Mutations in a minibinder designed against Acetobacter acetyl esterase

The target was acetyl esterase from Acetobacter, possibly one domain of it: MACWCFCPVLGGKVAVAGDSAGGNLAAVLAQDGRAGLGPKPVIQLLYYPSLYGEKLFPSHRTYEKGYFLSRRSMQWYGDQYIQKEEDWLHPRFAPGLNPDLQGLPPAVIITAECDPMRDEGTAYAQALERAGVKVIYHCYPGALHAFLNFYAFMPHGKAALRLGGKALKKAFAA

The starting minibinder: QPVIDLLDLEIAEELLDILDPGDEVIAIRIDPDGAVPPRLVIRREGDDTVVVELGDRRVRYTRASLREAIRRARR

All structures were modelled, and whether a mutation strengthened, weakened or maintained binding was decided by computation rather than measurement.

1. L15I, in the binder's first helix, was predicted to impair binding. Leu15 had only grazed the target's Leu168, whereas isoleucine rested against it, and the binder's Leu7 and Glu10 gained contact with target Tyr151. These gains did not explain the result, though isoleucine's β-branched side chain may have suited the helix less well. The starting design remained the parent.

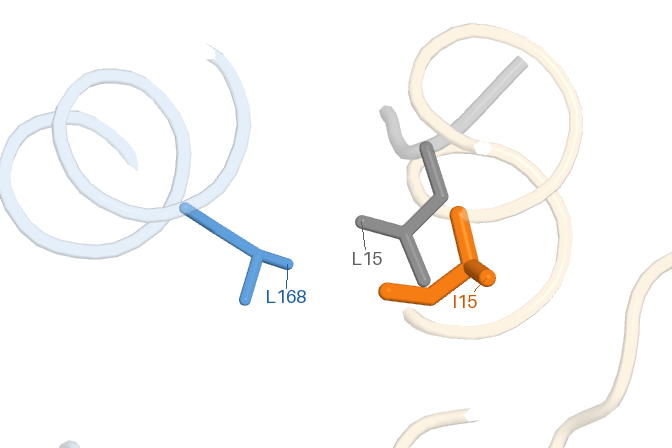
L15I beside target Leu168, with the old side chain in gray, the new one in orange and target residues in blue. Here and below, any dashes link polar atoms that lie close in one sampled model; the text counts only contacts that most of the models share.

2. A27L, in the binder's first strand, was predicted to improve binding. This strand paired with a target strand through backbone hydrogen bonds. Ala27 had scarcely reached Ala17 on that target strand, but leucine lay against it, probably adding nonpolar cover to the pairing. This variant became the parent.

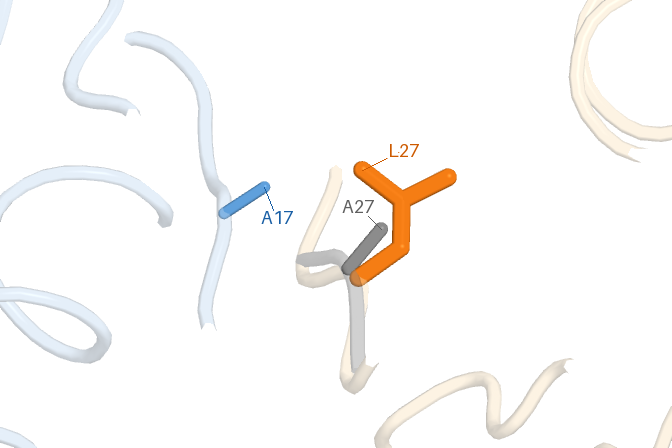
A27L and the target's Ala17.

3. E10W, in the first helix, left predicted binding unchanged. Glu10 had lain against the target's Tyr151 and formed a hydrogen bond with it. Tryptophan lost the bond but touched both Tyr151 and target Lys158, an apparently even exchange. The parent was retained.

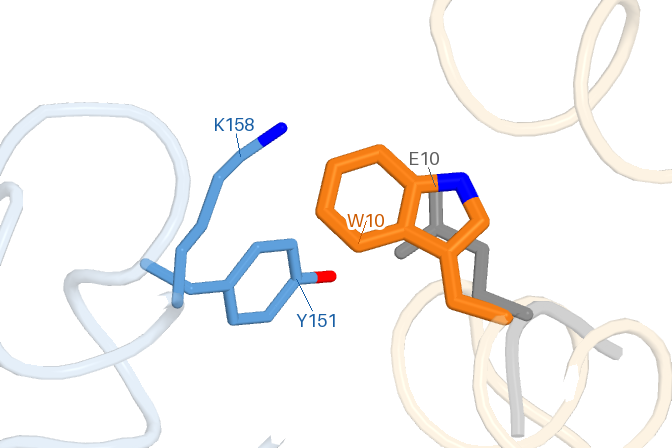
E10W with target Tyr151 and Lys158.

4. With I18V, predicted binding was reduced. Ile18, in the first helix, had fitted against Gly165, Leu168 and Lys169 of a target helix. Valine, one carbon smaller, no longer reached Gly165, although the binder's Leu7 gained contact with target Leu148. Glycine leaves a hollow on a helix surface, which valine probably filled less well. The mutation was dropped.

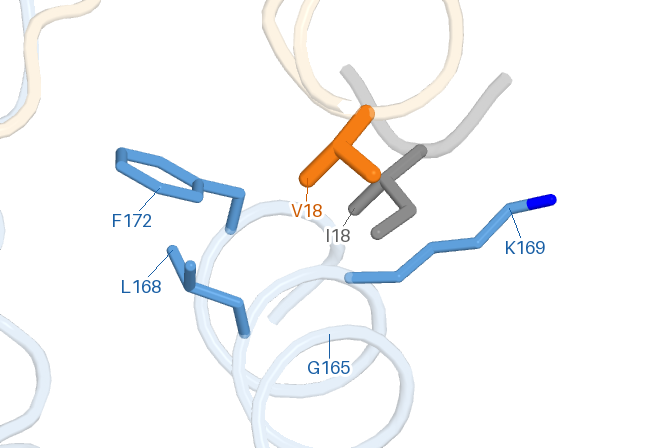
I18V among target Gly165, Leu168, Lys169 and Phe172.

5. I18M scored far below the parent. Of isoleucine's three partners on the target, methionine kept only Gly165, losing Leu168 and Lys169. The binder's Leu7 again met target Leu148, without making up the difference. Since methionine is also nonpolar, the site seemed to depend on isoleucine's compact, branched shape, and Ile18 stayed.

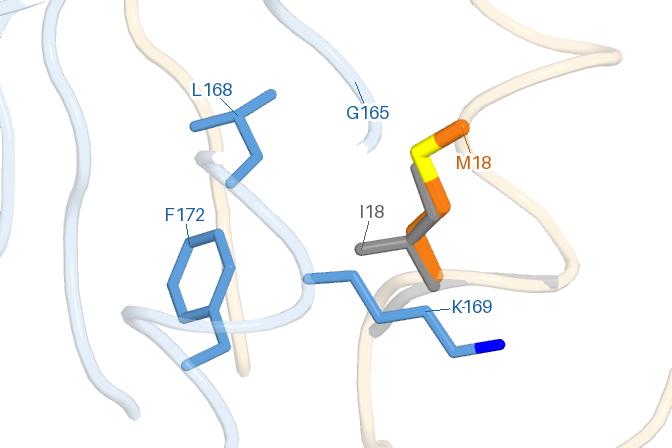
I18M shown against Gly165, Leu168, Lys169 and Phe172 of the target.

6. The D23Q variant was predicted to bind more weakly than the parent. Early in the first strand, Asp23 had hydrogen-bonded to the backbone of target Lys13 and touched target Phe172. Glutamine contacted both residues but lost the bond, while the binder's Leu7 gained target Leu148. The shorter aspartate may have been better placed to secure this end of the strand, and it was kept.

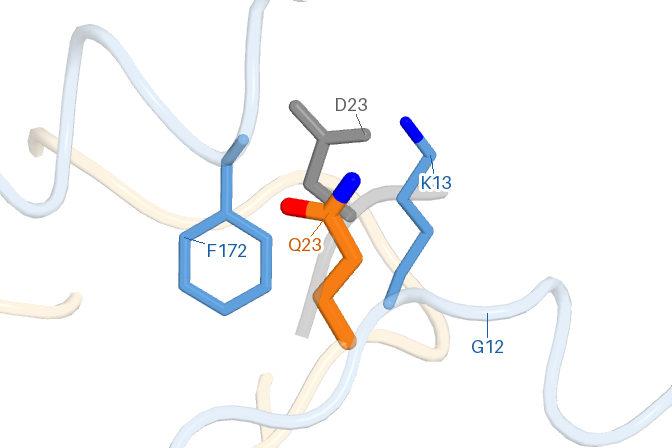
D23Q near target Gly12, Lys13 and Phe172.

7. A35S, in a binder loop, made no difference to predicted binding. Neither alanine nor serine had a lasting contact with the target, so the added hydroxyl had no evident partner there. The binder's Arg39 picked up a contact with target Phe6, and the parent stayed as it was.

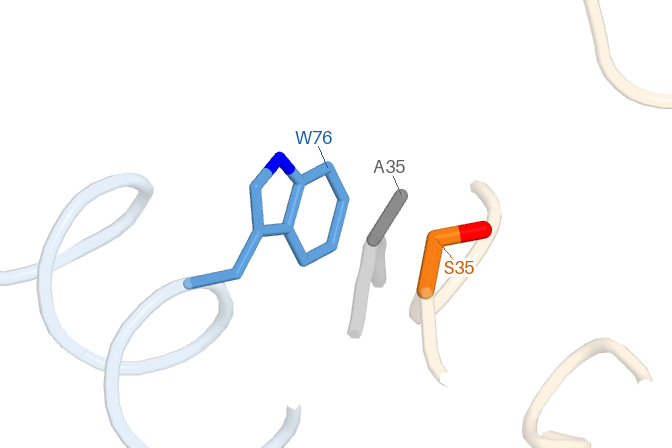
A35S near target Trp76, with the old binder overlaid on the new pose.

8. L6I scored level with the parent. Leu6, in the first helix, had just brushed the target's Tyr151, and isoleucine made no stable target contact. Such a marginal contact apparently contributed little. The mutation was not adopted.

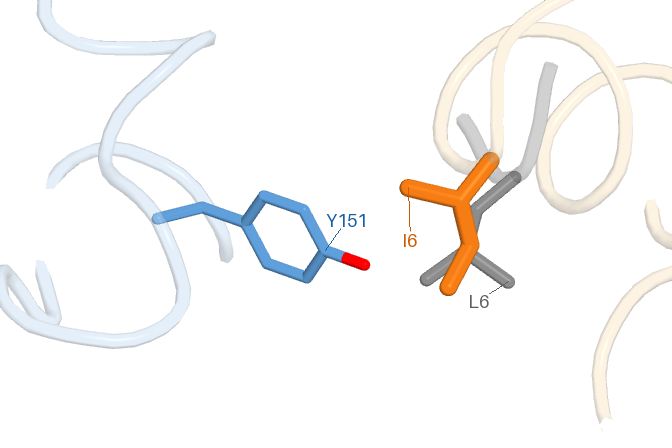
L6I next to the target's Tyr151.

9. Predicted binding was also unchanged by E10V. Valine gave up Glu10's hydrogen bond and only skimmed target Tyr151. The binder's Leu7 and Ile11 gained target Leu148 and Leu161, respectively, while its Ile30 lost target Ala21. Together with E10W, this suggested that the hydrogen bond was dispensable. The parent carried on with Glu10.

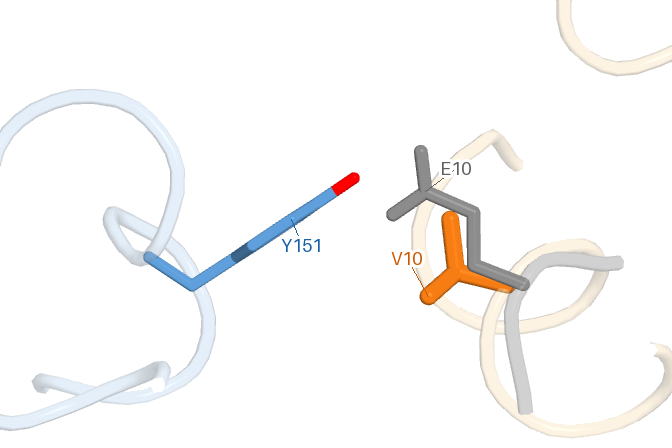
E10V alongside target Tyr151.

10. I18H was predicted to impair binding severely. Histidine formed a hydrogen bond to the backbone of target Gly165 and touched Gly165, Lys166 and Lys169, but lost Leu168. Elsewhere, the binder's Leu7 gained target Leu148 and Asn149, and its Ile11 gained target Leu161. A flat, polar ring probably fitted poorly here despite the new bond. Like methionine, it lost Leu168, which the less damaging valine had preserved. Ile18 was retained.

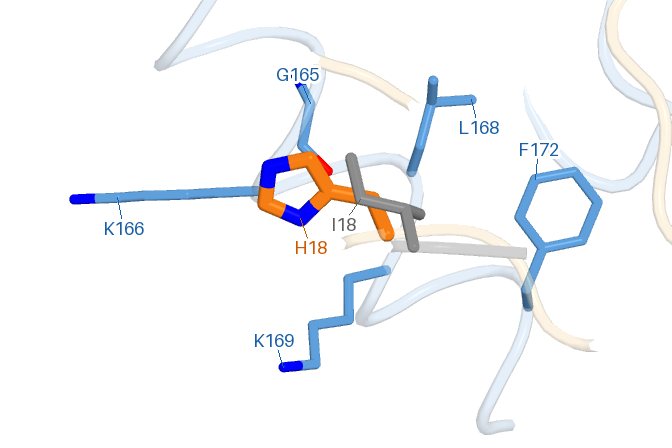
I18H with target Gly165, Lys166, Leu168, Lys169 and Phe172.

11. L27N scored below the parent. Where leucine had covered target Ala17, the polar asparagine made only glancing contact with Ala17 and Gly18. The binder's Arg29 also lost a hydrogen bond to target Asn149, while its Arg39 gained target Phe6. As with the original alanine, poor nonpolar coverage of Ala17 was a likely cause, and Leu27 stayed.

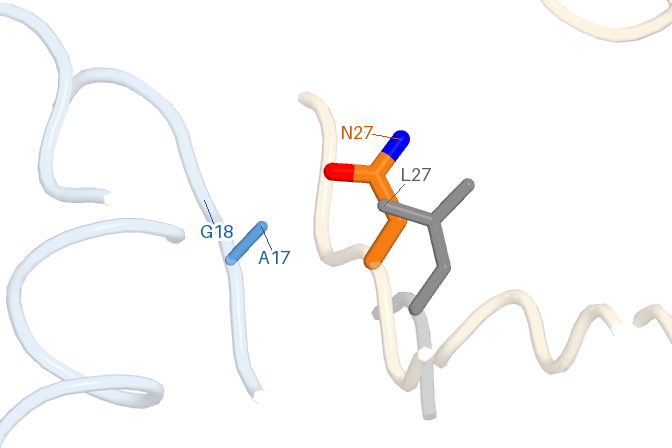
L27N over target Ala17 and Gly18.

12. The E14Q+E24Y variant was predicted to bind more tightly and became the parent. In the first helix, Glu14 had made no persistent target contact, whereas glutamine hydrogen-bonded to the backbone of target Leu161. In the first strand, Tyr24 kept Glu24's backbone pairing with target Lys13 and Ala15 and its contact with Val14. It added contacts with target Leu10 and Lys13, plus hydrogen bonds to the backbone of Pro8 and Leu10. A ring tipped with a hydroxyl plausibly suited this target loop, which offered both nonpolar surface and backbone partners. The pose also shifted, bringing the binder's Leu7 against target Leu148 and Leu161, and its Ile11 against Leu161. Neither mutation was tested alone, so the credit could not be divided.

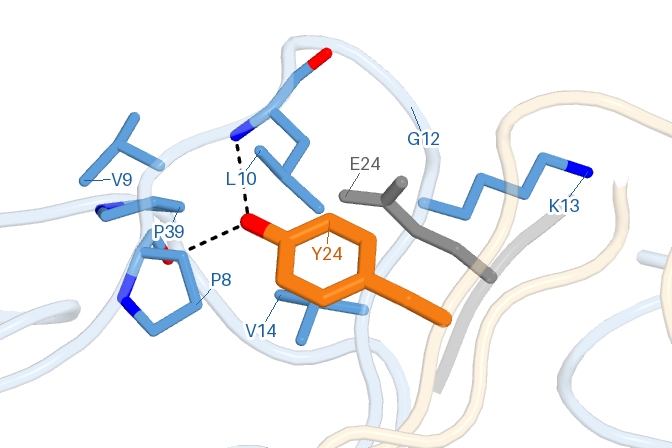
E24Y with target Pro8, Val9, Leu10, Gly12, Lys13, Val14 and Pro39.

13. L7R+R43M reduced predicted binding. Leu7, in the first helix, had nestled against target Leu148 and Leu161, but arginine only brushed Leu148 and Asn149. In the second strand, Arg43's faint contact with target Leu10 gave way to a faint one between methionine and target Phe6. Hydrogen bonds from the binder's Gln14 to target Leu161 and from its Arg29 to target Asn149 also disappeared. Placing a charge by a nonpolar patch may have been costly, though the two mutations were not separated. Both were discarded.

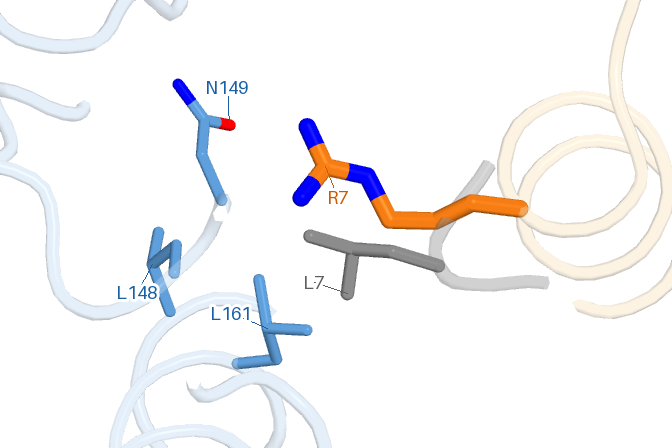
L7R facing target Leu148, Asn149 and Leu161.

14. P32I, in the loop after the first strand, was predicted to preserve binding. Pro32 had no regular partner on the target. Isoleucine, which has the backbone NH that proline lacks, formed a backbone hydrogen bond to target Tyr77, and the binder's Leu7 gained target Tyr151. Neither addition brought a net benefit, so the parent was kept.

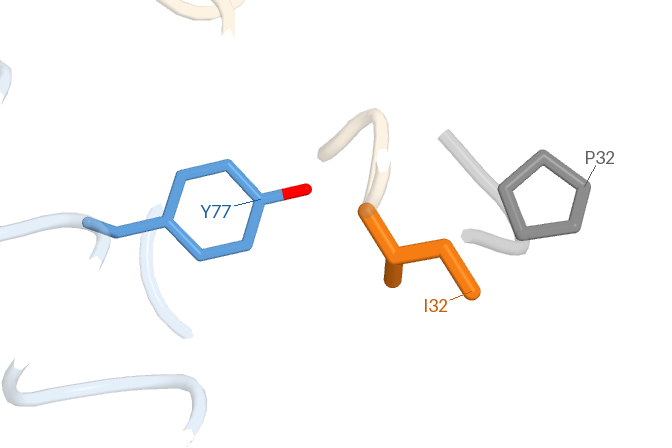
P32I by target Tyr77, with the old binder superimposed on the new pose.

15. R39P scored above the parent. Arginine and proline both touched target Cys7 from this binder loop. The binder's Leu7 gained target Tyr151 and its Arg43 settled against target Leu10, while its Gln14 lost the bond to target Leu161 and its Val25 lost target Ala15. These exchanges offered no clear explanation, but proline may have stiffened the loop or suited its nonpolar surroundings better. This variant became the parent.

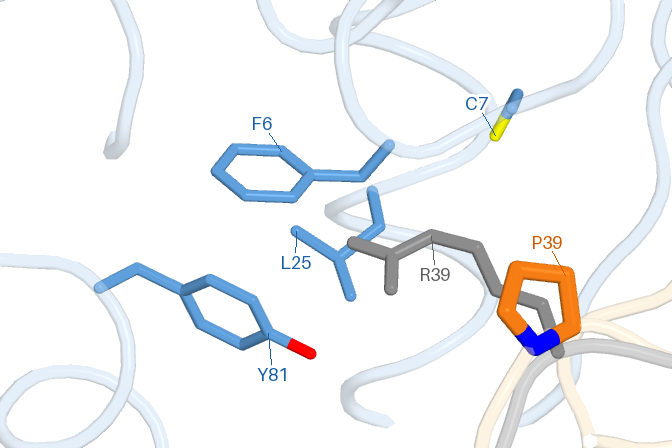
R39P amid target Phe6, Cys7, Leu25 and Tyr81.

16. L54I, in the binder's third strand, left predicted binding unaltered. Neither side chain engaged the target, so a conservative swap here probably had little effect on the interface. It was not carried forward.

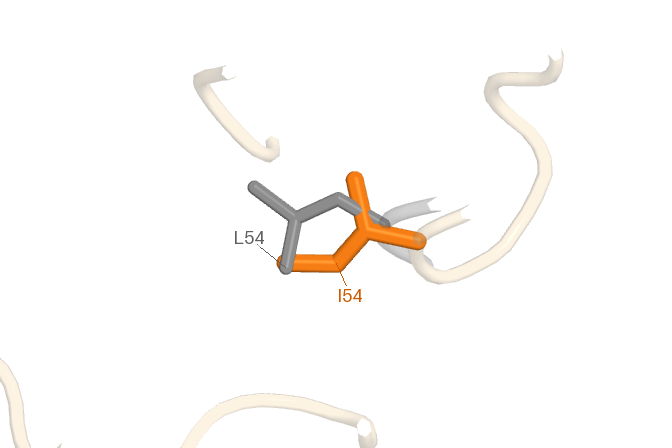
L54I, with no target residue near enough to be drawn.

17. I30T scored about the same as the parent. Just past the first strand, Ile30 had made a backbone hydrogen bond to target Asp19 and rested against target Ala21 and Gly22. Threonine kept that bond, added hydrogen bonds to the backbone of all three residues and touched target Ser20. The polar gains may simply have offset the lost nonpolar contact, and Ile30 stayed.

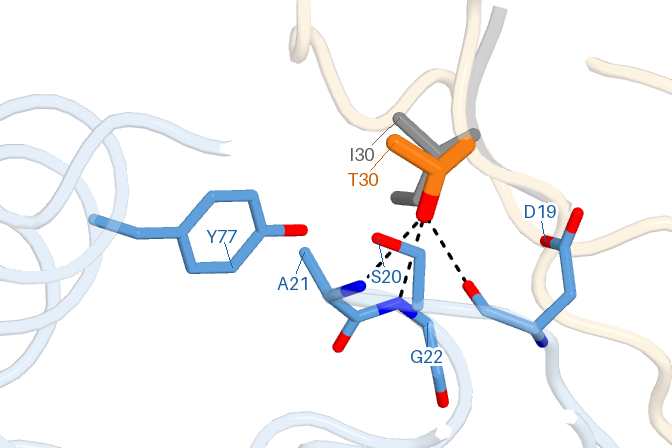
I30T with target Asp19, Ser20, Ala21, Gly22 and Tyr77.

The best design came from variant 15 and carried E14Q+E24Y+A27L+R39P. It was predicted to bind far more tightly than the starting design, with a confidently modelled interface.

Its sequence: QPVIDLLDLEIAEQLLDILDPGDYVILIRIDPDGAVPPPLVIRREGDDTVVVELGDRRVRYTRASLREAIRRARR

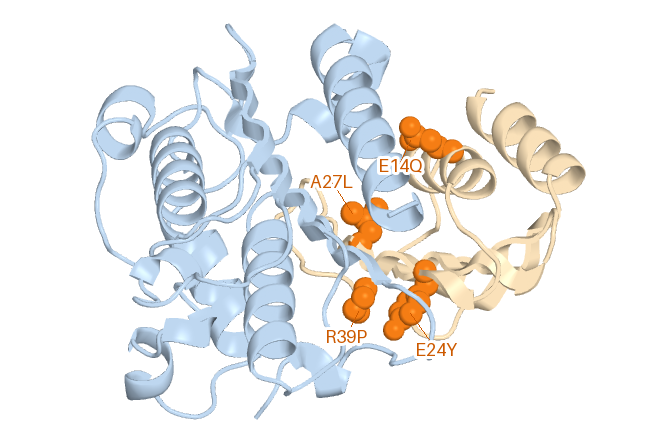
The final complex, with the target in pale blue, the binder in pale orange and side chains that differ from the start as orange spheres.

The predictions favored a binder whose Tyr24, Ile26 and Ile28 paired through their backbones with the target from Lys13 to Asp19. Along this strand, they preferred a short hydrogen-bonding aspartate at binder position 23 and a nonpolar leucine at 27 to cover target Ala17. Tyrosine at 24 engaged the target loop around Pro8 and Leu10, although its predicted benefit was seen only together with Gln14. Proline was preferred to arginine at binder position 39, beside target Cys7.

The binder's first helix supplied another contact surface. Ile18 was the most demanding residue tested, apparently needing its size and branched, nonpolar shape to meet target Gly165, Leu168 and Lys169. The binder's Leu7 and Ile11 covered target Leu161, and its Leu19 and Val25 covered target Phe172. Binder positions 6, 10, 30, 32, 35 and 54 tolerated the substitutions tried.

The predictions disfavored valine and especially methionine or histidine at binder position 18, isoleucine at 15, glutamine at 23, alanine or asparagine at 27, and arginine at 7 combined with methionine at 43. Extra hydrogen bonds alone did not ensure better predicted binding, particularly where they replaced well-fitted nonpolar contacts.